Student: The target is a DUF5049 domain-containing protein from Eubacteriales: MTDTKERIKAGVKYVASTGITNMFDSPMVQRIAFDNGYYELVNFIEEHKKEYGHLILTGDFPEDFEP

The starting minibinder is: SEKKKKKIKKLIEKIEFLTMMRNNLRNSIDALIKKIAKSKKKGKGGPTDKDDIKKLLKMLKKLRPLRDEIEKLIDEAIALA

This is the structural model for those sequences.
Amino acid sequence: MTDTKERIKAGVKYVASTGITNMFDSPMVQRIAFDNGYYELVNFIEEHKKEYGHLILTGDFPEDFEP
Amino acid sequence: SEKKKKKIKKLIEKIEFLTMMRNNLRNSIDALIKKIAKSKKKGKGGPTDKDDIKKLLKMLKKLRPLRDEIEKLIDEAIALA
């Protein structure tokens, strides 16, 4: 579980580093993540859109969140 | 202390993460501002410009909370040092 959260963060860092899209363009973030093997991030955005926005703005998953 | 050092390290990692998010957002805002400015100079005010302006405003709304969070975390790290 902690490992999944770390993989989600790694995917976010990767996509941000590409400079291809702003991180609030979720469909494009998912596409870039999928093309580069960050499947945990793809699923996180698909299933937990609100939590993704929270992560981008605070650097934290919500307290109760278990992906 | 070891516990304090570990907490400061976690704060620094979060600051670095959010700095990446802020830089990405800032670059996207700058690019969109330039796109809109080019469109206006050519006299092309249309539906695409309206969508771009809405997108810009949405991105600008996110910039302040991001900067505030980074500042908060920096203050926390200083207080622990």
């Amino acid at each position: 579980m902690t490992d999944t959260k770390e993989r989600i963060k790694a995917g976010v860092k990767y996509v941000a580093s590409t400079g291809i899209t702003n991180m609030f363009d979720s469909p494009m973030v998912q596409r870039i993540a999928f093309d580069n093997g960050y499947y945990e991030l793809v699923n996180f955005i698909e299933e937990h859109k609100k939590e993704y926005g929270h992560l981008i703005l605070t650097g934290d998953f919500p307290e109760d969140f278990e992906p | 202390s070891e516990k304090k050092k570990k907490k400061i390290k976690k704060l620094i990692e979060k600051i670095e993460f959010l700095t990446m998010m802020r830089n990405n957002l800032r670059n996207s805002i700058d690019a969109l501002i330039k796109k809109i400015a080019k469109s206006k100079k050519k006299g092309k005010g249309g539906p695409t410009d309206k969508d771009d302006i809405k997108k810009l405003l949405k991105m600008l709304k996110k910039l302040r909370p991001l900067r505030d969070e980074i500042e908060k975390l920096i203050d926390e790290a200083i207080a622990l040092a």

Tutor: Every structure and binding effect we discuss is a computational prediction, not a measurement.

Student: The first round makes K14I, M20E and S28E in the binder's first helix. Lys14 forms a salt bridge with target Asp60, while Met20 touches target Lys13 and Ser28 target Asn22. Would you keep the variant or drop it?

Tutor: Drop it; predicted binding suffers badly, and no reliable binding mode emerges. Losing the salt bridge or Met20's packing may contribute, but the three substitutions can't be separated.

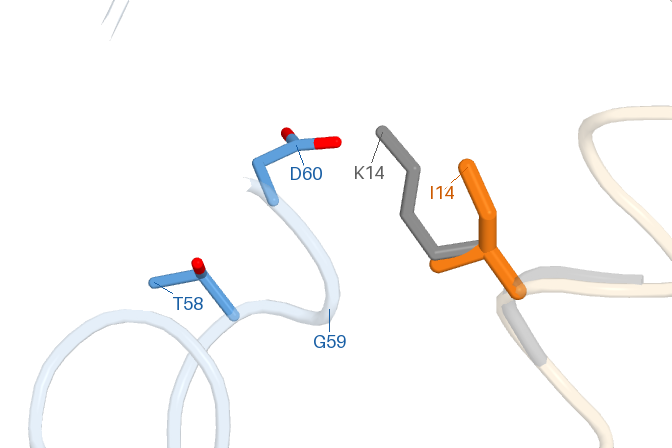
K14I overlaid on the starting pose, with the old side chain gray, the new one orange, and target Thr58, Gly59 and Asp60 blue. Only one of the repeated predictions is pictured each time, with dashes for its possible hydrogen bonds; the description keeps to bonds found in a majority of the models.

Student: Next come M20R, beside target Lys13, and L66E, where the binder's second helix meets target Leu57. Is this a stronger binder than the start, or a weaker one?

Tutor: A far weaker one, by prediction, with no dependable placement. Arginine could repel the target's lysine, and glutamate would put a charge against a hydrophobic side chain. Either might be responsible.

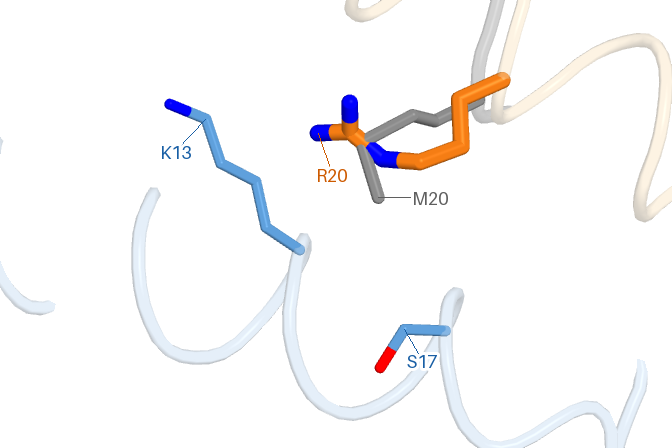
M20R overlaid on the starting pose, near target Lys13 and Ser17.

Student: True or false: S28R alone, replacing the small serine against target Asn22, would favor binding.

Tutor: False; it is predicted to disfavor binding strongly, leaving the binder's position uncertain. Arginine's bulk or charge probably suits this target loop poorly.

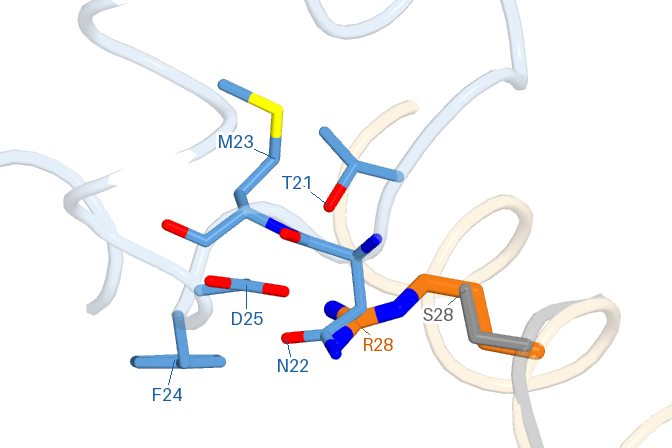
S28R overlaid on the starting pose, beside target Thr21 through Asp25.

Student: Binder Phe17 lies against target Val12, Lys13, Leu55 and Gly59, and binder Leu18 against target Thr58 and Gly59. Would F17Y with L18F be a gain or a loss?

Tutor: A large predicted loss, without a convincing complex. Both side chains grow, so crowding is plausible, and tyrosine's hydroxyl might be buried without a partner.

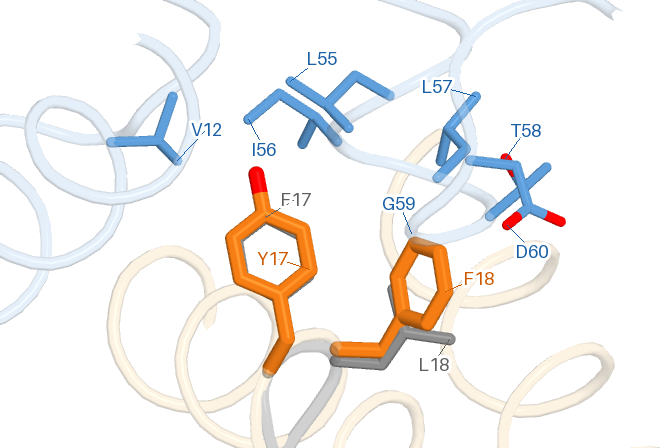
F17Y and L18F overlaid on the starting pose, with target Val12 and Leu55 through Asp60.

Student: F17M and L18I replace the same two residues, which share target Gly59. Keep or drop?

Tutor: Drop them; computed binding suffers greatly, and the docking is again uncertain. Hydrophobicity alone seems insufficient. The flat ring, leucine's shape or both may matter.

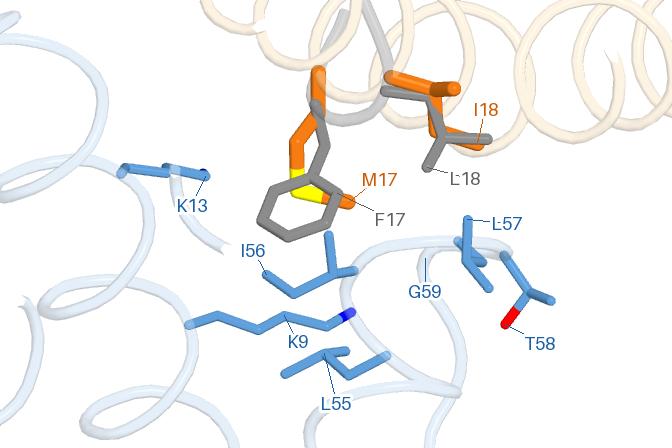
F17M and L18I overlaid on the starting pose, with target Lys9, Lys13 and Leu55 through Gly59.

Student: K14L removes the charge facing target Asp60, and F17Y alters the ring against target Val12 and Leu55. Stronger or weaker?

Tutor: Much weaker in the prediction, with no trustworthy contacts to read. Both tyrosine variants fare badly, as do both with an aliphatic residue at binder position 14, but neither change appears alone. The start remains the working design.

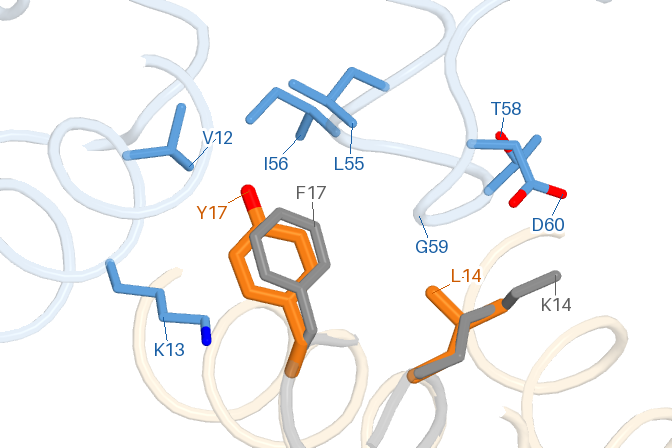
F17Y and K14L overlaid on the starting pose, with target residues including Val12, Leu55 and Asp60.

Student: S28Q replaces the serine by target Asn22, and P65I a second-helix proline with no lasting target contact. True or false: they would favor binding.

Tutor: True, as modelled, and this becomes the working design. Gln28 hydrogen-bonds to the backbone of target Gly19 and touches target Thr21 and Asn22, while Ile65 reaches target Leu57. Some contacts disappear, including binder Asn24's hydrogen bond to target Met23. Glutamine may offer reach without the charge of arginine or glutamate, and removing proline may steady the helix, though their shares are unknown.

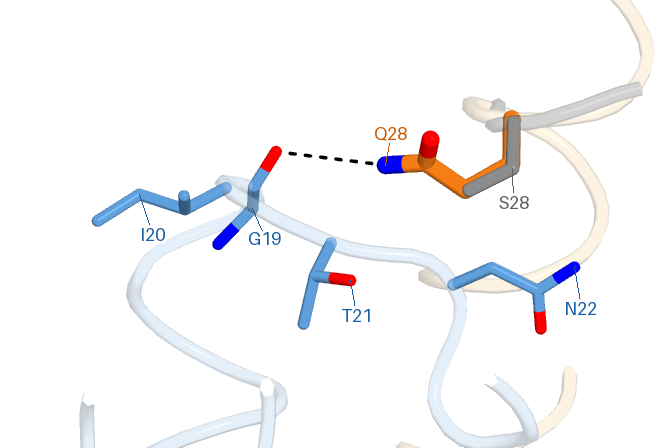
S28Q beside target Gly19, Ile20, Thr21 and Asn22.

Student: Binder Arg22, in the first helix, has no steady contact with the target. Would R22K be a gain or a loss?

Tutor: Neither one, the prediction says, so arginine stays. Lysine keeps the charge and likewise finds no partner.

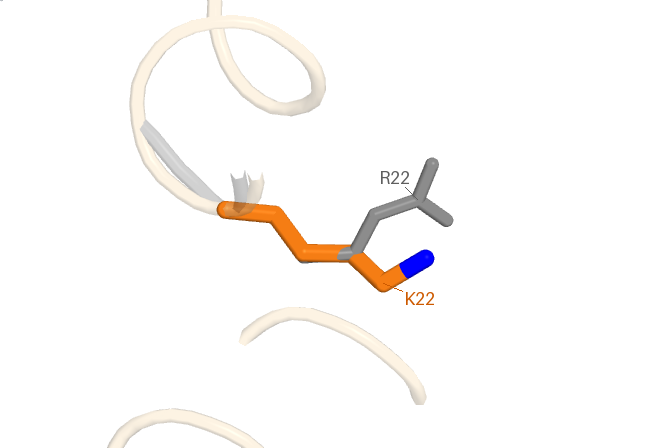
R22K, with no target residue close enough to draw.

Student: Now L18V, M21F and N24S, all in the first helix. Leu18 touches target Thr58 and Gly59, Met21 touches target Val12 and Ile56, and Asn24 hydrogen-bonds to the target backbone at Ala16 and Thr21. Keep or drop?

Tutor: Drop them; expected binding falls sharply, and no clear arrangement emerges. Valine and serine may be too short to preserve those contacts, or rigid phenylalanine may not fit where methionine does.

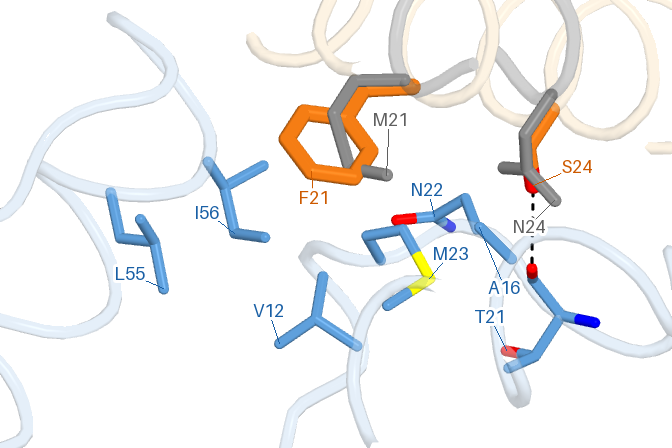
M21F and N24S, with target residues including Val12, Ala16, Thr21 and Ile56.

Student: K14H replaces the lysine paired with target Asp60, and E69M a second-helix glutamate that only grazes target Leu57 and Thr58. Stronger than the working design, or weaker?

Tutor: Weaker, as computed. His14 trades the salt bridge for a hydrogen bond to the backbone of target Thr58, Met69 still only brushes the surface, and binder Leu18 loses touch with target Gly59. The contacts don't reveal which substitution is costly.

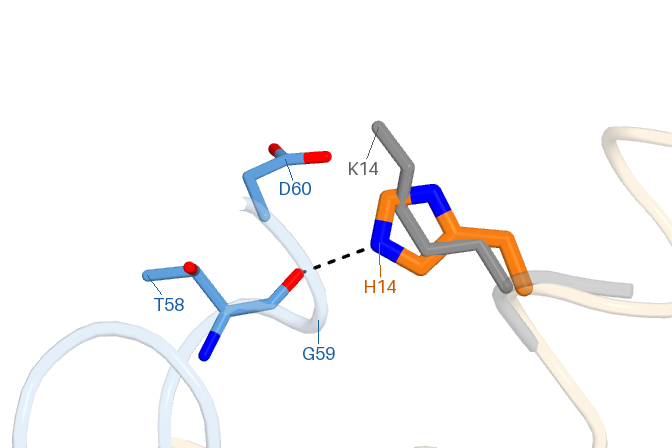
K14H near target Thr58, Gly59 and Asp60.

Student: True or false: K14Q alone, replacing that same partner of target Asp60, would favor binding.

Tutor: True; predicted binding improves, and it joins the working design. Gln14 hydrogen-bonds to the backbone of target Thr58, binder Lys10 takes over the salt bridge, and binder Glu69 settles against target Thr58. Histidine makes that backbone bond too, so the benefit may lie in how flexible glutamine accommodates the surrounding contacts.

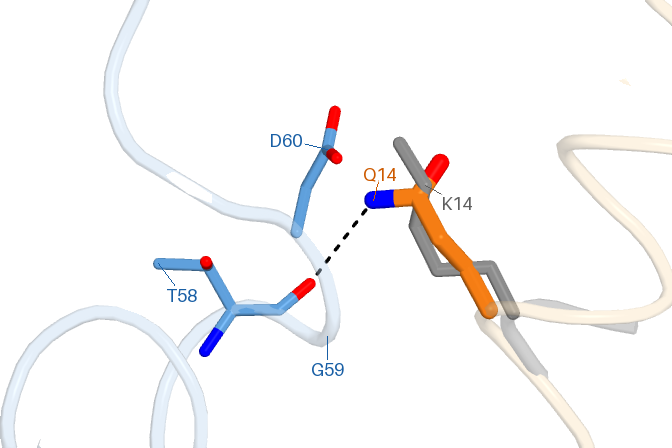
K14Q near target Thr58, Gly59 and Asp60.

Student: Binder Leu66 rests on target Leu57, and binder Glu69 now on target Thr58. Would L66I with E69N be a gain or a loss?

Tutor: A predicted gain, and both carry forward. Ile66 keeps the hydrophobic contact with target Leu57, while Asn69 hydrogen-bonds to that residue's backbone. The new bond is a plausible reason, although it isn't tested separately.

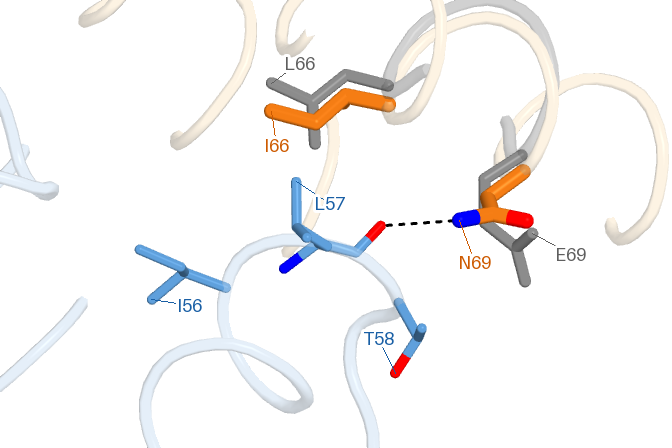
L66I and E69N beside target Ile56, Leu57 and Thr58.

Student: M21L changes the methionine against target Val12 and Ile56, while A31K and K54D change residues without steady target contacts. Keep or drop?

Tutor: Either way; computed binding hardly shifts, so the working design stands. Leu21 retains only target Ile56, and Lys31 bonds to the backbone of target Gly19. Some packing appears elsewhere, but binder Asn24 loses its bond to target Thr21, so the changes may cancel.

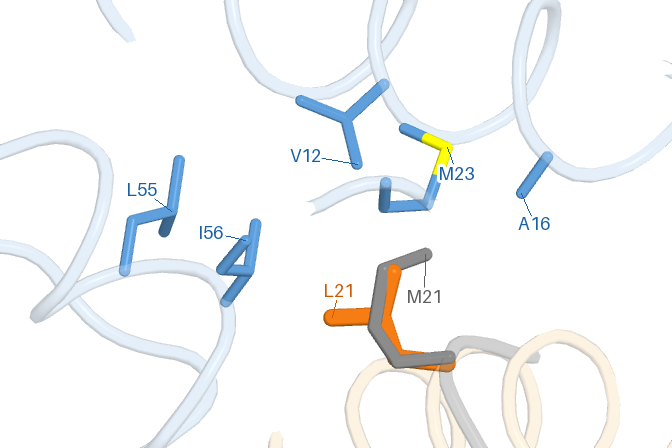
M21L among target Val12, Ala16, Met23, Leu55 and Ile56.

Student: This round makes M20I, R26Q and L57I. Met20 touches target Lys13, whereas Arg26 and the binder's own Leu57 have no regular partner on the target. Stronger or weaker?

Tutor: Stronger, by prediction, and all three enter the working design. Ile20 touches target Ala16 as well as Lys13, though binder Leu18 and Asn24 each shed some packing. The branched side chain may fit this target helix better. Binder Gln26 and Ile57 make no steady contact but could help indirectly.

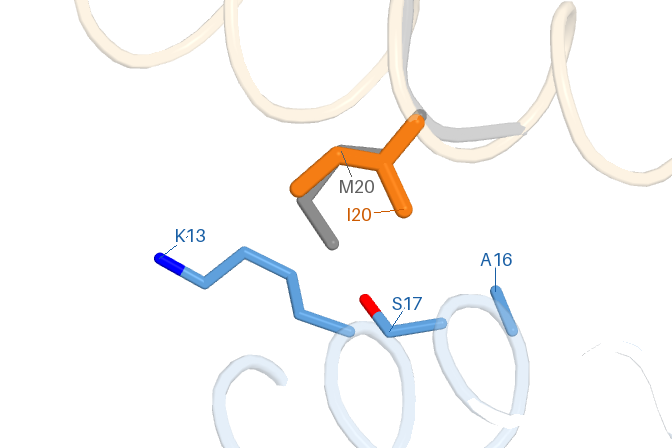
M20I against target Lys13, Ala16 and Ser17.

Student: Binder Glu2 lies outside the interface, and binder Met21 now touches target Val12, Ala16 and Ile56. True or false: E2K with M21L would favor binding.

Tutor: False; modelled binding is essentially unaffected, and neither is kept. Lys2 finds no partner, and Leu21 exchanges target Ala16 for Met23, apparently an even hydrophobic trade.

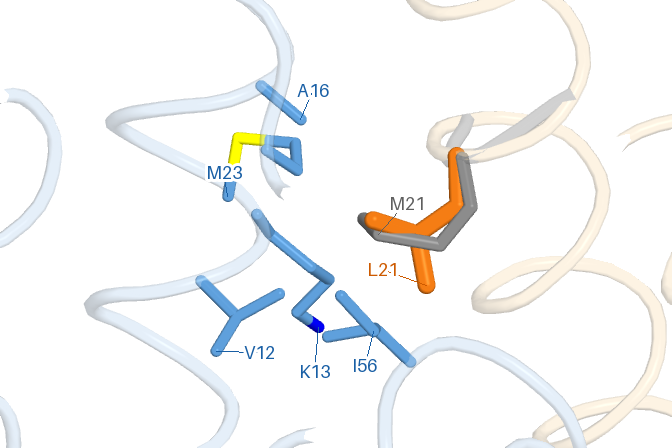
M21L among target Val12, Lys13, Ala16, Met23 and Ile56.

Student: Take M21L at that same patch, R22K off the interface, and K62A, which shortens a second-helix lysine lying on target Phe24 and Leu57. Gain or loss?

Tutor: Neither one is predicted, so nothing carries forward. Leu21 repeats its trade, Lys22 stays unengaged, and Ala62 retains only target Phe24. The long chain and charge of binder Lys62 seem dispensable here.

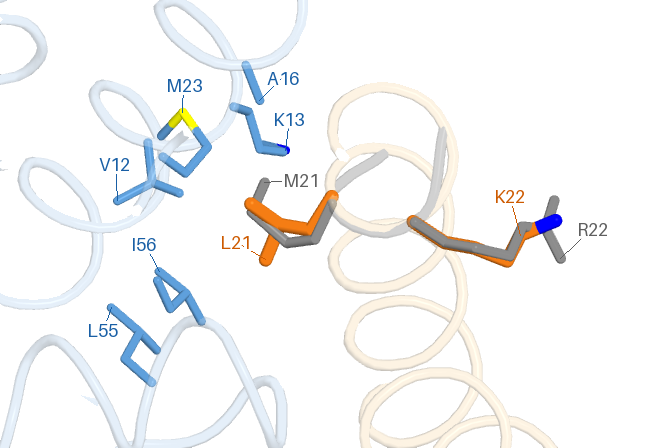
M21L and R22K, with target residues including Val12, Met23 and Ile56.

Student: Now M21L and R22K come with A31K. Of the old residues, only Met21 engages the target, at Val12, Ala16 and Ile56. Keep or drop?

Tutor: Either way; expected binding stays about level, and the working design is unchanged. Leu21 touches target Val12, Met23 and Ile56, and Lys31 again bonds to the backbone of target Gly19, with no evident benefit.

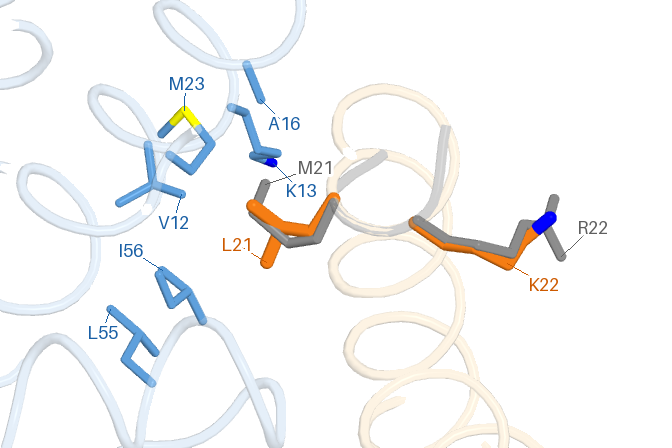
M21L and R22K, with target residues including Ala16, Leu55 and Ile56.

Student: And A31K by itself, replacing that first-helix alanine with no steady contact: stronger or weaker?

Tutor: Neither; it is predicted to bind about equally, so alanine stays. The hydrogen bond to target Gly19 forms, but it may only repay the cost of restraining a flexible lysine and displacing water.

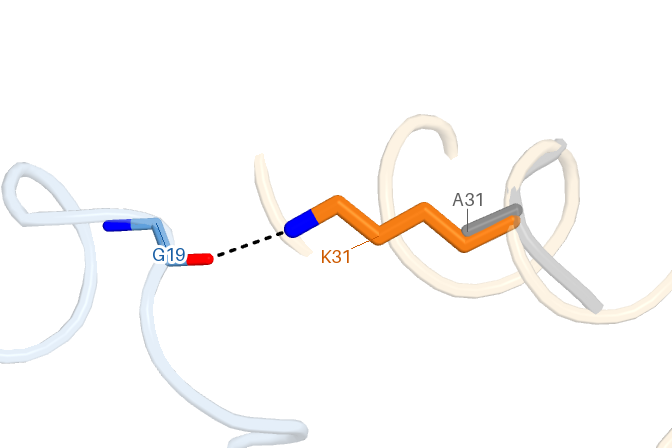
A31K near target Gly19.

Student: Which design comes out best overall?

Tutor: The one carrying K14Q, M20I, R26Q, S28Q, L57I, P65I, L66I and E69N. It has a confidently modelled interface and is predicted to bind far better than the start: SEKKKKKIKKLIEQIEFLTIMRNNLQNQIDALIKKIAKSKKKGKGGPTDKDDIKKLIKMLKKLRIIRDNIEKLIDEAIALA

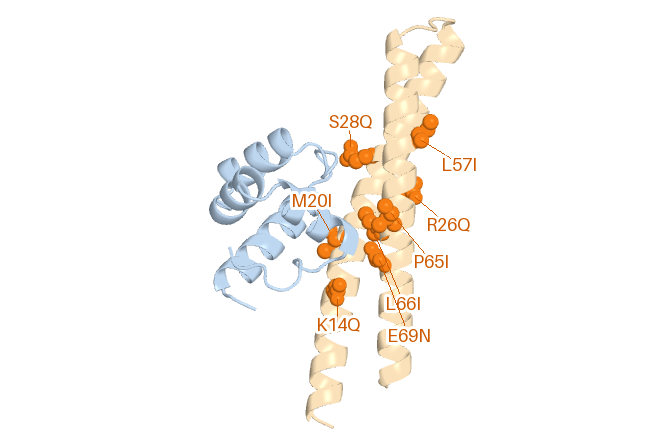
The final complex, with the target pale blue, the binder pale orange, and side chains that differ from the start as orange spheres.

Student: So what does this target want from a binder?

Tutor: The predictions favor a closely fitted hydrophobic center. Binder Phe17, Leu18, Ile20 and Met21 cover the target around Val12, Lys13, Ala16, Leu55, Ile56 and Gly59, with leucine tolerated at binder position 21. From the second helix, Ile65 and Ile66 cover target Leu57.

Around that center, they favor neutral amides that hydrogen-bond to the target's backbone: binder Gln14 to Thr58, Asn24 to Ala16 and Thr21, Gln28 to Gly19, and Asn69 to Leu57. Binder Glu16 adds a salt bridge to target Lys13.

They most clearly disfavor arginine at binder position 28. Combined substitutions also suggest, less certainly, avoiding charges at binder positions 20, 28 and 66, aliphatic residues at 14, reshaping of 17 and 18, and a ring at 21 alongside a shortened 24.